# Designing an antibody against an archaeal RelE/StbE-family toxin

The target is an addiction module toxin of the RelE/StbE family from Archaea; toxins of this kind are the harmful half of toxin-antitoxin pairs. The chain shown may be only one domain of the protein.

Target sequence: MSFDIVLTAESEKFIKKCDKQIRNRIIKSLRKLEKEPESGKPLTSILTGLWSLRIGGYRAIYQIKNSELIVVVIKIGHRKNVY

The binder is an antibody Fv, one heavy and one light variable domain, with residues numbered sequentially along each chain.

Starting design: VH: QVQLQESGPGLVKPSETLSLTCTVSGGSDSGINIYWGWIRQPPGKGLEWIGSIDKSGSTSYNPSLKSRVTISVDTSKNQFSLKMNSMTAADTAVYYCARMISLGFLKLGATPTSFVDYWGQGTLVTVSS VL: QSALTQPPSVSGAPGQRVAISCTGSSANIGASNRVHWYQQLPRTAPKLLIYGTRHRHSGVPDRFSGSQSGTSASLVITGLQPEDEADYFCQSYDSSTRRGVFGTGTKVTVL

Modelled complex:
Amino acid sequence: MSFDIVLTAESEKFIKKCDKQIRNRIIKSLRKLEKEPESGKPLTSILTGLWSLRIGGYRAIYQIKNSELIVVVIKIGHRKNVY
Amino acid sequence: QVQLQESGPGLVKPSETLSLTCTVSGGSDSGINIYWGWIRQPPGKGLEWIGSIDKSGSTSYNPSLKSRVTISVDTSKNQFSLKMNSMTAADTAVYYCARMISLGFLKLGATPTSFVDYWGQGTLVTVSS
Amino acid sequence: QSALTQPPSVSGAPGQRVAISCTGSSANIGASNRVHWYQQLPRTAPKLLIYGTRHRHSGVPDRFSGSQSGTSASLVITGLQPEDEADYFCQSYDSSTRRGVFGTGTKVTVL
């Protein structure tokens, strides 16, 4: 079962502002979610239902829509600031 | 969940201006890009984009209609509107308001895609003397 | 205005498989622009069926599936049921006109 990865406008803007090397690393890490969407860390409290994927000094917050086979990357940012 | 309802006159005289309003209720913001739009369908025929507007008020119009179409949004009333000048019999159609989603699929790079995830019920507009 | 070409009608008996083609050009489907599908039951508004070529909208049965190759896309209905009798429209983005483009529509008849 393979998922497609989709980006919000915020996530897309973040990726476009990154230099090429960082952008390619982020994209490569996000593509791993196509086969293993639950490889990140499930979040709790007010963020219950969301997931976090660590990408070096960066973090992606995402939602898994199992019935649609879609992973929605809601936000990407520096690890300390993304929440 | 999201509901869209068109309102406006069902009859318009030739050369006059059509004015429709769409009222939006329900739904929640999921962080996905949402646009508000208008689509029409002549009786027994296919679908035609008219135009769309985003939350900042930025519009996009069908080039064949652009000279006579205006779309606006009133966020305080959860409404958006269509005005179309110089109506003719060829403009007789069912007019739908629509919620449109724009997604950036990672696998295909930066090729955005937009589709309608919720349609209004539609309102028939007849252009006749 | 360019339209995506669909057969005017297809038919099948209950339980059978039907396929609806959506043929475009190098400016739309052939530019790797994804394809969306809408179902329009008689005298009702269209509703989203499949988006992004293959992703079923919430509540859509798994007997509906979509695919895309070259300049064409396909919607397949397996296990055809009487309630599937409707008009079906594809939609994509046309890069040359910079706007959405709908298909010509296909009436599915359940025999």

The site poses a mixed chemical problem. Its strands offer greasy side chains, among them Ile5, Val6, Leu7 and Ile70, and neighboring helices add Ile15, Ile27 and Leu30. Charged residues are threaded through the same surface: Asp4, Glu12, Lys16, Arg31 and Glu68. A binder must cover the hydrophobic part without stranding the charges.

Every structure and binding effect described here was computed; nothing was measured. Each round tested substitutions on the incumbent, meaning the best design so far.

## 1. Heavy G31E/I32P/F105L with light R56P

For binding to the target, heavy G31E/I32P/F105L with light R56P was predicted to be strongly harmful. In the incumbent, heavy Phe105, in CDR-H3, packed against the target's Asp4 and Val6. Heavy Gly31 and Ile32, in CDR-H1, and light Arg56, in CDR-L2, made only marginal contacts. The variant had no reliable modelled placement, so its new contacts cannot be read. Proline restricts the backbone, so I32P may have disturbed its loop, but the four changes were not separated. The starting design remained the incumbent.

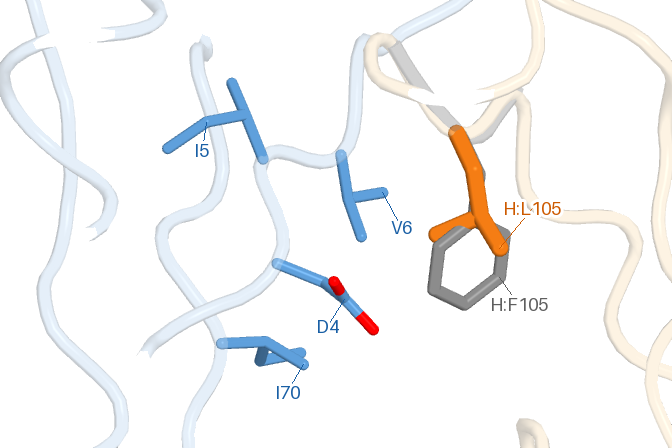
Close-up of heavy F105L, with the target's Asp4, Ile5, Val6 and Ile70 drawn; the old side chain is gray, the new one orange and the target's residues blue. Here and below, any dashes link polar atoms that lie close in one sampled model; the discussion ignores those that don't recur across predictions.

## 2. Heavy L103D/F105M/L106G

Once heavy L103D/F105M/L106G was considered, binding to the target was expected to decrease greatly relative to the incumbent. All three residues lie in CDR-H3. Leu103 had packed on the target's Val6, Phe105 on Asp4 and Val6, and Leu106 on Ile5, Ile27 and Leu30. No dependable pose emerged for the variant. A likely contributor is that aspartate brings charge, and glycine brings no side chain, to places where leucine had met hydrophobic residues. The incumbent was unchanged.

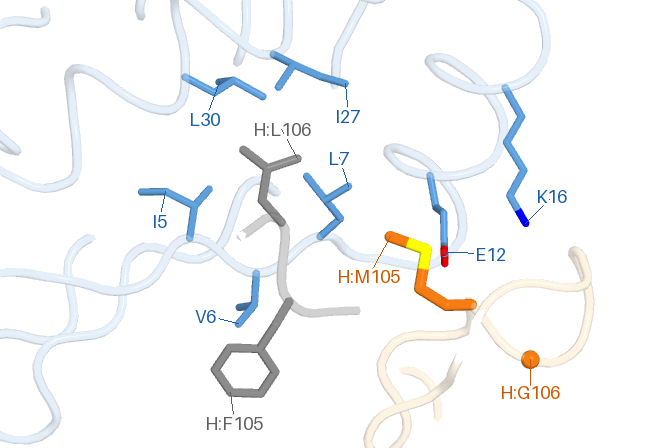
Close-up of heavy F105M and L106G, laid onto the earlier design's pose, with the target's Ile5, Val6, Leu7, Glu12, Lys16, Ile27 and Leu30 drawn.

## 3. Light Y51G

Outcome of light Y51G: predicted to destabilize the complex with the target by a large margin. Light Tyr51 is a framework residue, yet it hydrogen-bonded to the target's Glu68 and packed on Glu68 and Ile70. The variant could not be placed with confidence. Because this was a single substitution, the predicted loss belongs to it alone. Glycine has neither the ring nor the hydroxyl, which probably explains the cost. Tyr51 stayed in the incumbent.

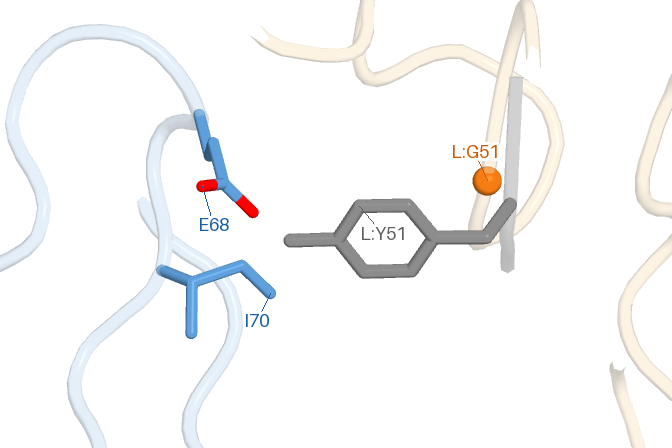
Close-up of light Y51G, laid onto the earlier design's pose, with the target's Glu68 and Ile70 drawn.

## 4. Heavy G104I

Given heavy G104I, the variant was expected to surpass the incumbent by a wide margin in binding the target. Residue 104 sits in CDR-H3, where its backbone hydrogen-bonded to the backbone of the target's Leu7. Isoleucine kept that bond and added packing on Leu7 and Glu12. Elsewhere, heavy Leu106 lost its contact with Leu30, and heavy Lys107 came near the like-charged Arg31. The gain probably reflects a hydrophobic side chain where glycine had none. Ile104 was carried forward.

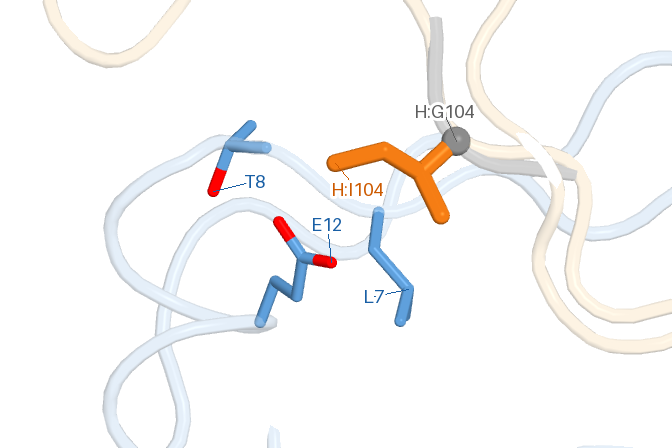
Close-up of heavy G104I, with the target's Leu7, Thr8 and Glu12 drawn.

## 5. Heavy G31F/I104L/L106W with light Y51N

Heavy G31F/I104L/L106W with light Y51N, applied to this binder, was predicted to yield a much looser binder of the target. Heavy Ile104 had packed on the target's Leu7 and Glu12, and heavy Leu106 on Ile5, Leu7, Ile27 and Arg31. Light Tyr51 had bonded to Glu68, while heavy Gly31 hardly met Thr8. The new arrangement was not modelled reliably. Asparagine lacks tyrosine's ring, and Y51G alone had been costly, so Y51N is a plausible contributor. The incumbent stood.

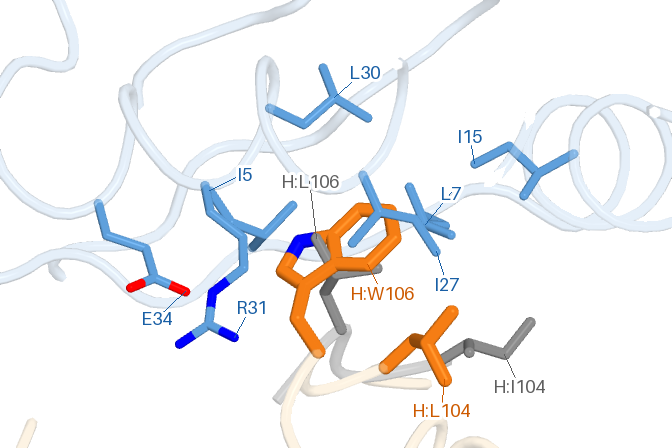
Close-up of heavy I104L and L106W, with the target's Ile5, Leu7, Ile15, Ile27, Leu30, Arg31 and Glu34 drawn.

## 6. Heavy G31P/A110F with light A31I

Swapping in heavy G31P/A110F with light A31I was expected to leave the binder a stronger binder of the target. Heavy Ala110, in CDR-H3, had made no steady target contact; Phe110 packed on Leu7, Glu12, Ile15, Lys16 and Ile27. Neither heavy Pro31 nor light Ile31, in CDR-L1, gained a steady contact. Heavy Leu106 regained Leu30, and heavy Lys107 left Arg31 to form a salt bridge with Asp4. The large aromatic side chain at 110 is the likeliest source of the gain, though it was not isolated. All three changes entered the incumbent.

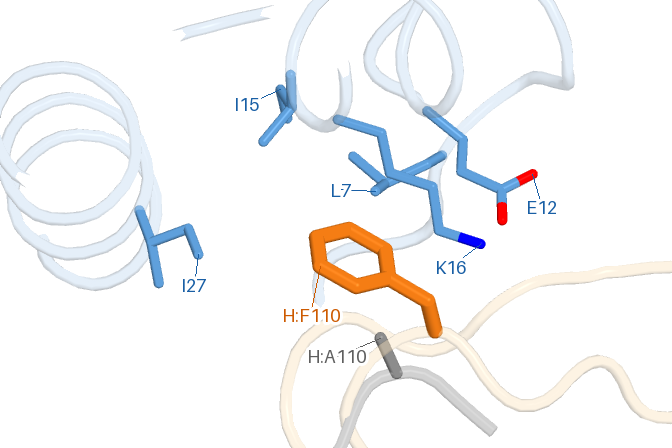
Close-up of heavy A110F, with the target's Leu7, Glu12, Ile15, Lys16 and Ile27 drawn.

## 7. Heavy I32V/N33S/L106D/F110M

For binding to the target, heavy I32V/N33S/L106D/F110M was predicted to be severely harmful. Leu106 had packed on the target's Ile5, Leu7, Ile27, Leu30 and Arg31, and Phe110 on a neighboring patch from Leu7 to Ile27. In CDR-H1, Ile32 made no steady contact and Asn33 only grazed Ala9. The variant's pose was too uncertain to interpret. L106D may have contributed by setting a charge among mostly hydrophobic residues, but the round cannot apportion the loss. Nothing was carried forward.

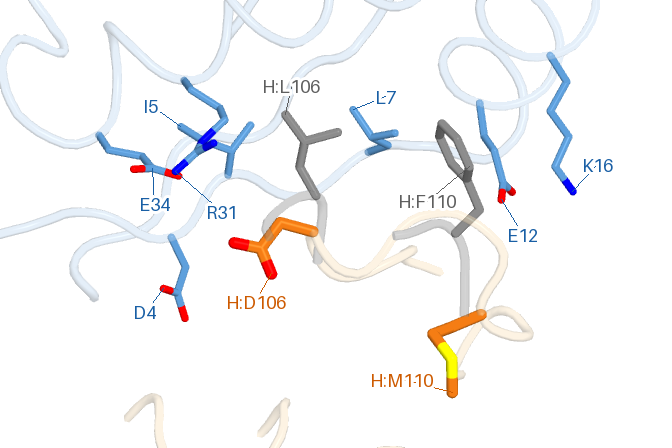
Close-up of heavy L106D and F110M, with the target's Asp4, Ile5, Leu7, Glu12, Lys16, Arg31 and Glu34 drawn.

## 8. Heavy N33K

Once heavy N33K was considered, binding to the target was expected to stay about level with the incumbent. Asn33, in CDR-H1, had only skimmed the target's Ala9, and Lys33 made no steady contact at all. Nearby, heavy Pro31 gained packing on Thr8, while heavy Phe105 lost Ile70. With so little at stake at position 33, a neutral prediction is unsurprising. The incumbent kept Asn33.

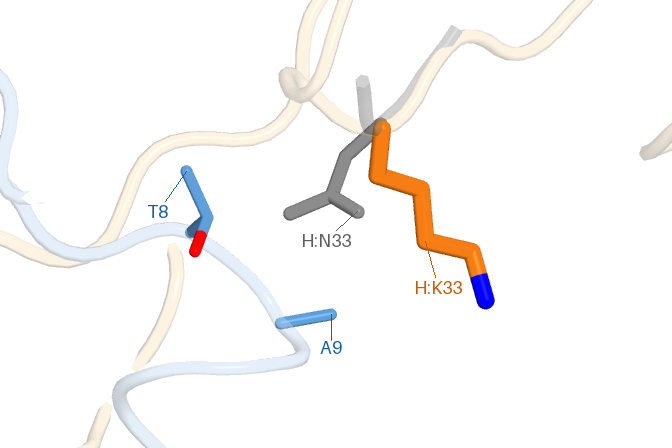
Close-up of heavy N33K, with the target's Thr8 and Ala9 drawn.

## 9. Heavy L103Y/F105R/L106E with light Y51V

Outcome of heavy L103Y/F105R/L106E with light Y51V: predicted to destabilize the complex with the target greatly. Heavy Leu103 had packed on Val6, Phe105 on Asp4, Val6 and Ile70, and Leu106 on the hydrophobic patch around Ile5 and Ile27. Light Tyr51 had held Glu68 and Ile70. No trustworthy contacts were available for the replacements. Charged side chains at 105 and 106 would probably suit those hydrophobic neighbors poorly, but the effects remain entangled. The incumbent was retained.

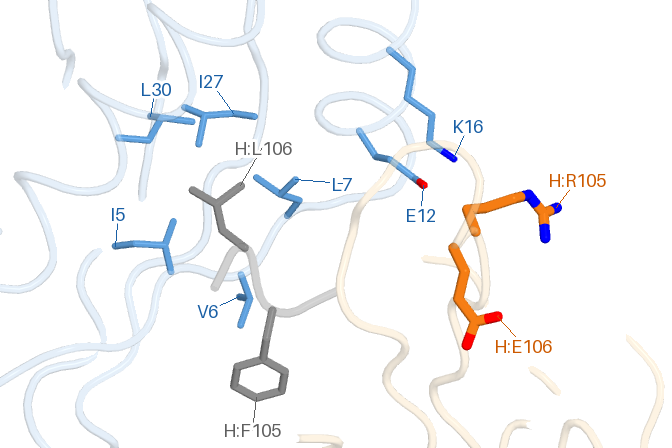
Close-up of heavy F105R and L106E, laid onto the earlier design's pose, with the target's Ile5, Val6, Leu7, Glu12, Lys16, Ile27 and Leu30 drawn.

## 10. Light H57P

Given light H57P, the variant was expected to roughly equal the incumbent in binding the target. His57, in CDR-L2, had no steady target contact, and Pro57 made only a faint one with Glu68. Heavy Phe105 lost its packing on Ile70. The small change at position 57 fits the neutral prediction. His57 remained in the incumbent.

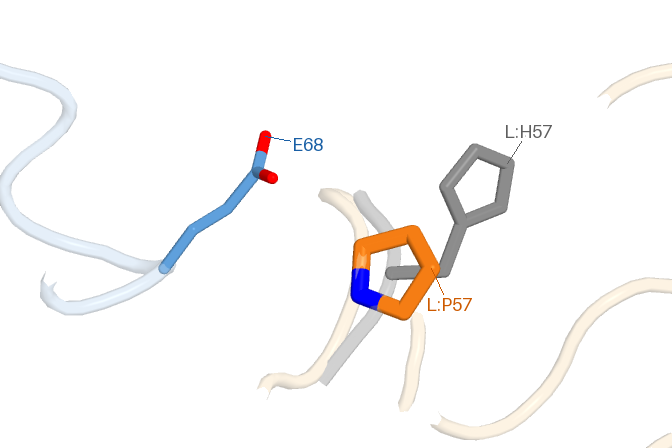
Close-up of light H57P, with the target's Glu68 drawn.

## 11. Heavy I104T with light Y51E/R54F

Heavy I104T with light Y51E/R54F, applied to this binder, was predicted to yield a far looser binder of the target. Heavy Thr104 kept the backbone bond to Leu7 and gained a hydrogen bond to Glu12, but lost its packing on Leu7. Light Glu51 barely reached Ile70. Light Phe54, in CDR-L2, gave up arginine's salt bridge with Asp4 and hydrogen bond to the backbone of Ser2. Heavy Phe105 and Leu106 also lost contacts, with Ile70 and Leu7 respectively. Losing arginine's positive charge beside Asp4 probably hurt, though its share is unknown. The incumbent did not change.

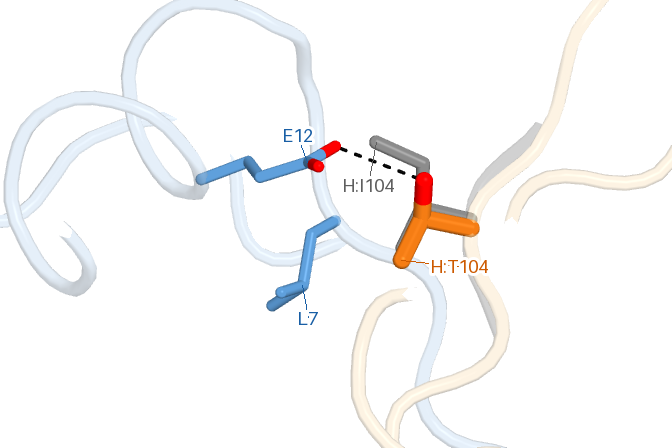
Close-up of heavy I104T, with the target's Leu7 and Glu12 drawn.

## 12. Heavy L106Y with light R34I/Y51V/R54H

Swapping in heavy L106Y with light R34I/Y51V/R54H was expected to leave the binder a much weaker binder of the target. Heavy Tyr106 kept its backbone bond to Ile5 and its packing on Ile27 and Arg31, but lost packing on Ile5, Leu7 and Leu30. Light Val51 made no steady contact, light His54 only brushed Asp4, and light Ile34 lost arginine's slight touch there. Heavy Phe105 lost Ile70, and heavy Phe110 lost Ile15. New contacts from heavy Ile104 to Thr8 and Ala9, and a hydrogen bond from light His57 to Glu68, evidently did not compensate. Valine cannot replace tyrosine's side-chain hydrogen bond, a likely part of the cost. The incumbent held.

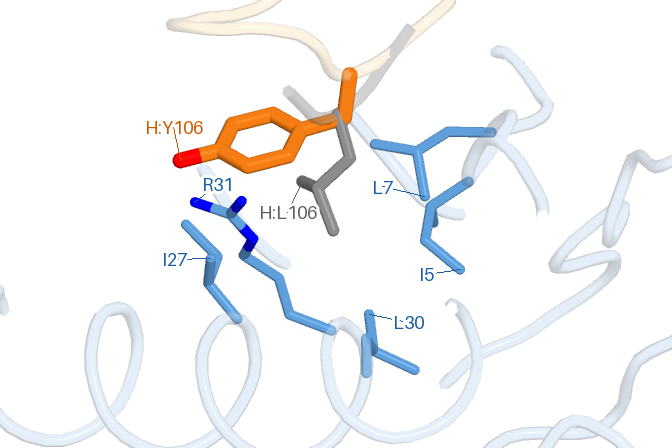
Close-up of heavy L106Y, with the target's Ile5, Leu7, Ile27, Leu30 and Arg31 drawn.

## 13. Light H55I

For binding to the target, light H55I was predicted to be highly harmful. His55, in CDR-L2, had hydrogen-bonded to Asp4 and to the backbone of Glu68 and Leu69, while packing on Asp4, Leu69 and Ile70. Ile55 packed only on Glu68 and Ile70. Heavy Asn33 gained Ala9, but heavy Phe105 lost Ile70, heavy Lys107 lost its salt bridge with Asp4, and light Tyr51 lost packing on Glu68. Isoleucine's side chain cannot hydrogen-bond, which probably accounts for much of the loss. His55 stayed.

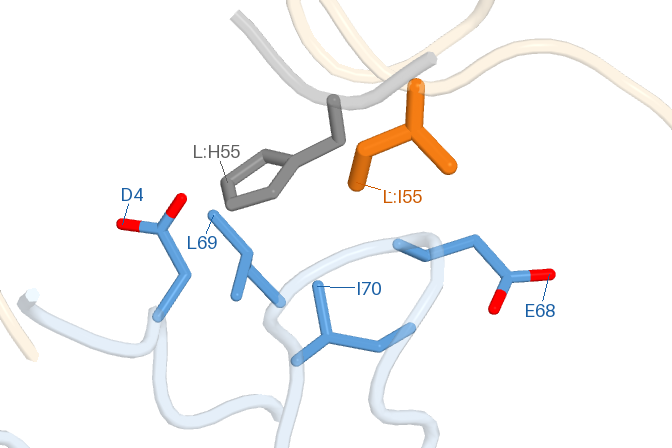
Close-up of light H55I, with the target's Asp4, Glu68, Leu69 and Ile70 drawn.

## 14. Heavy I32V/L106A/F110L

Once heavy I32V/L106A/F110L was considered, binding to the target was expected to decrease relative to the incumbent. Ala106 kept the backbone bond to Ile5 but packed only on that residue. Leu110 retained Ile15 and Ile27, losing Leu7, Glu12 and Lys16. Val32, like Ile32, made no steady contact. Heavy Pro31 gained Thr8 and Lys107 packed on Arg31, while Phe105 lost Ile70. Smaller side chains at 106 and 110 probably covered too little of the surface. The incumbent was kept.

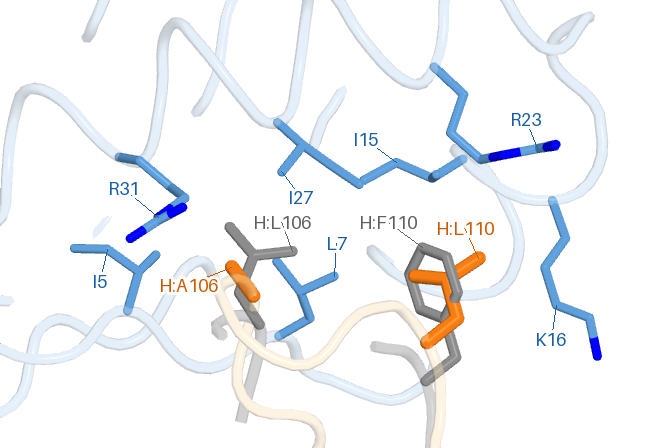
Close-up of heavy L106A and F110L, with the target's Ile5, Leu7, Ile15, Lys16, Arg23, Ile27 and Arg31 drawn.

## 15. Heavy I32F/L108P/F110M with light R34Y

Outcome of heavy I32F/L108P/F110M with light R34Y: predicted to stabilize the complex with the target. Heavy Phe32 packed on Val6, Thr8 and Val72, where Ile32 had made no steady contact. Met110 kept Leu7, Ile15 and Lys16 but lost Glu12 and Ile27. Heavy Pro108 made no steady contact, and light Tyr34 gave up arginine's faint touch on Asp4. Heavy Leu106 lost Leu30, and Lys107 exchanged its salt bridge with Asp4 for a position near Arg31. Phe32's added hydrophobic contact is the likeliest benefit, though untested alone. All four changes joined the incumbent.

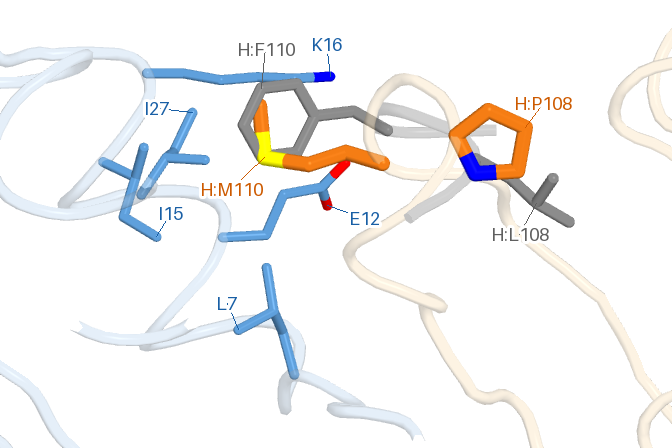
Close-up of heavy L108P and F110M, with the target's Leu7, Glu12, Ile15, Lys16 and Ile27 drawn.

## 16. Heavy I104F/L106W with light H55V/S58D

Given heavy I104F/L106W with light H55V/S58D, the variant was expected to fall far short of the incumbent in binding the target. Heavy Ile104 had packed on Leu7 and Glu12, and heavy Leu106 on Ile5, Leu7 and Ile27. Light His55 had supplied hydrogen bonds to Asp4 and the backbone of Glu68 and Leu69, while light Ser58 scarcely met Glu68. The variant's geometry was unresolved. Valine, like the isoleucine tried earlier, cannot make histidine's side-chain hydrogen bonds, so H55V is a reasonable suspect. The incumbent survived intact.

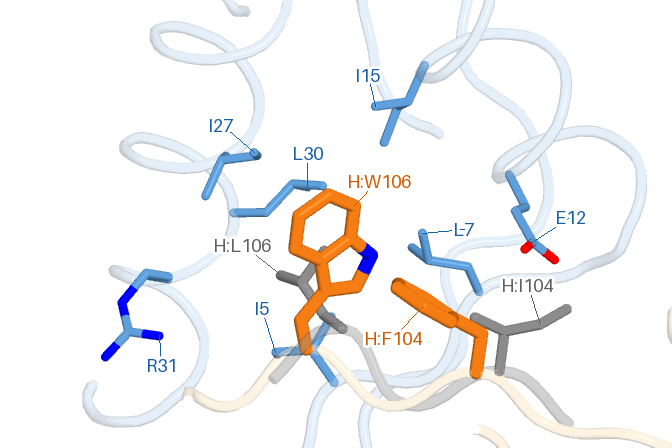
Close-up of heavy I104F and L106W, with the target's Ile5, Leu7, Glu12, Ile15, Ile27, Leu30 and Arg31 drawn.

## 17. Heavy P31R/N33H/F105N with light S58D

Heavy P31R/N33H/F105N with light S58D, applied to this binder, was predicted to yield a much looser binder of the target. Heavy Pro31 had come to pack on Ile74, and heavy Phe105 on Asp4, Val6 and Ile70. Heavy Asn33 and light Ser58 had only slight contacts, with Ala9 and Glu68. No firm pose was available for comparison. Replacing Phe105 with small, polar asparagine probably sacrificed hydrophobic contact, but the blame cannot be assigned to it alone. The incumbent was not replaced.

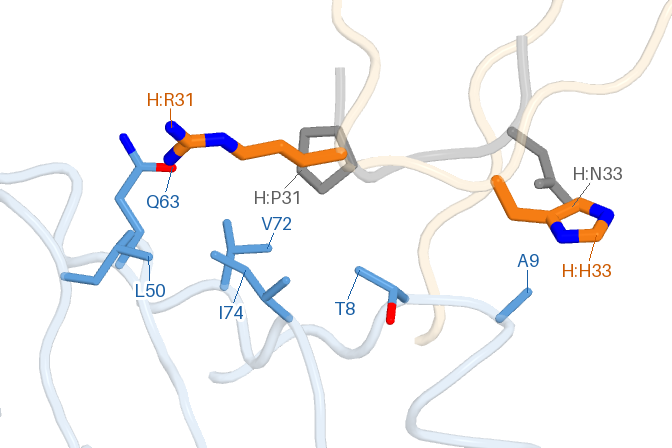
Close-up of heavy P31R and N33H, with the target's Thr8, Ala9, Leu50, Gln63, Val72 and Ile74 drawn.

## The final design and what this target wants

The best design overall was the one from round 15, predicted to bind far more strongly than the start.

Final design: VH: QVQLQESGPGLVKPSETLSLTCTVSGGSDSPFNIYWGWIRQPPGKGLEWIGSIDKSGSTSYNPSLKSRVTISVDTSKNQFSLKMNSMTAADTAVYYCARMISLIFLKPGMTPTSFVDYWGQGTLVTVSS VL: QSALTQPPSVSGAPGQRVAISCTGSSANIGISNYVHWYQQLPRTAPKLLIYGTRHRHSGVPDRFSGSQSGTSASLVITGLQPEDEADYFCQSYDSSTRRGVFGTGTKVTVL

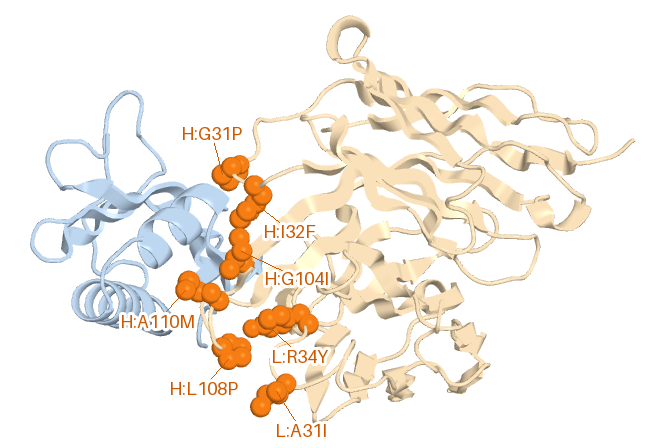
The whole final complex, with the target pale blue, the binder pale orange, and the side chains that differ from the start shown as orange spheres.

The predictions favor a hydrophobic heavy-chain surface flanked by specific polar contacts from the light chain. The clearest heavy-chain lesson is at 104: isoleucine instead of glycine, tested alone, brought a large predicted gain while preserving the backbone bond to Leu7. Leucine, threonine and phenylalanine there appeared only in losing combinations, so their own effects are unknown.

Heavy Leu106 suits the patch around Ile5, Leu7 and Ile27. Every replacement tried there accompanied a predicted loss, always alongside other substitutions, so caution is warranted with charged, much smaller or bulkier aromatic side chains. The same qualified advice favors keeping Phe105 against Val6 and Ile70. Position 110 favors a sizeable hydrophobic side chain: phenylalanine and methionine both occurred in improved designs, although methionine also occurred in a losing set. Phe32 looks useful against Val6 and Val72, but was never isolated.

On the light chain, Tyr51 and His55 have the strongest support, since single substitutions at each were predicted to be very costly. Tyr51 combines an aromatic surface with a hydrogen bond to Glu68; His55 combines packing with hydrogen bonds to Asp4 and nearby backbone. Arg54 offers positive charge to Asp4, and keeping it is sensible, though its replacements were tested only in combinations. Heavy 33 and light 57 appear more permissive, each having tolerated one single substitution with little predicted change.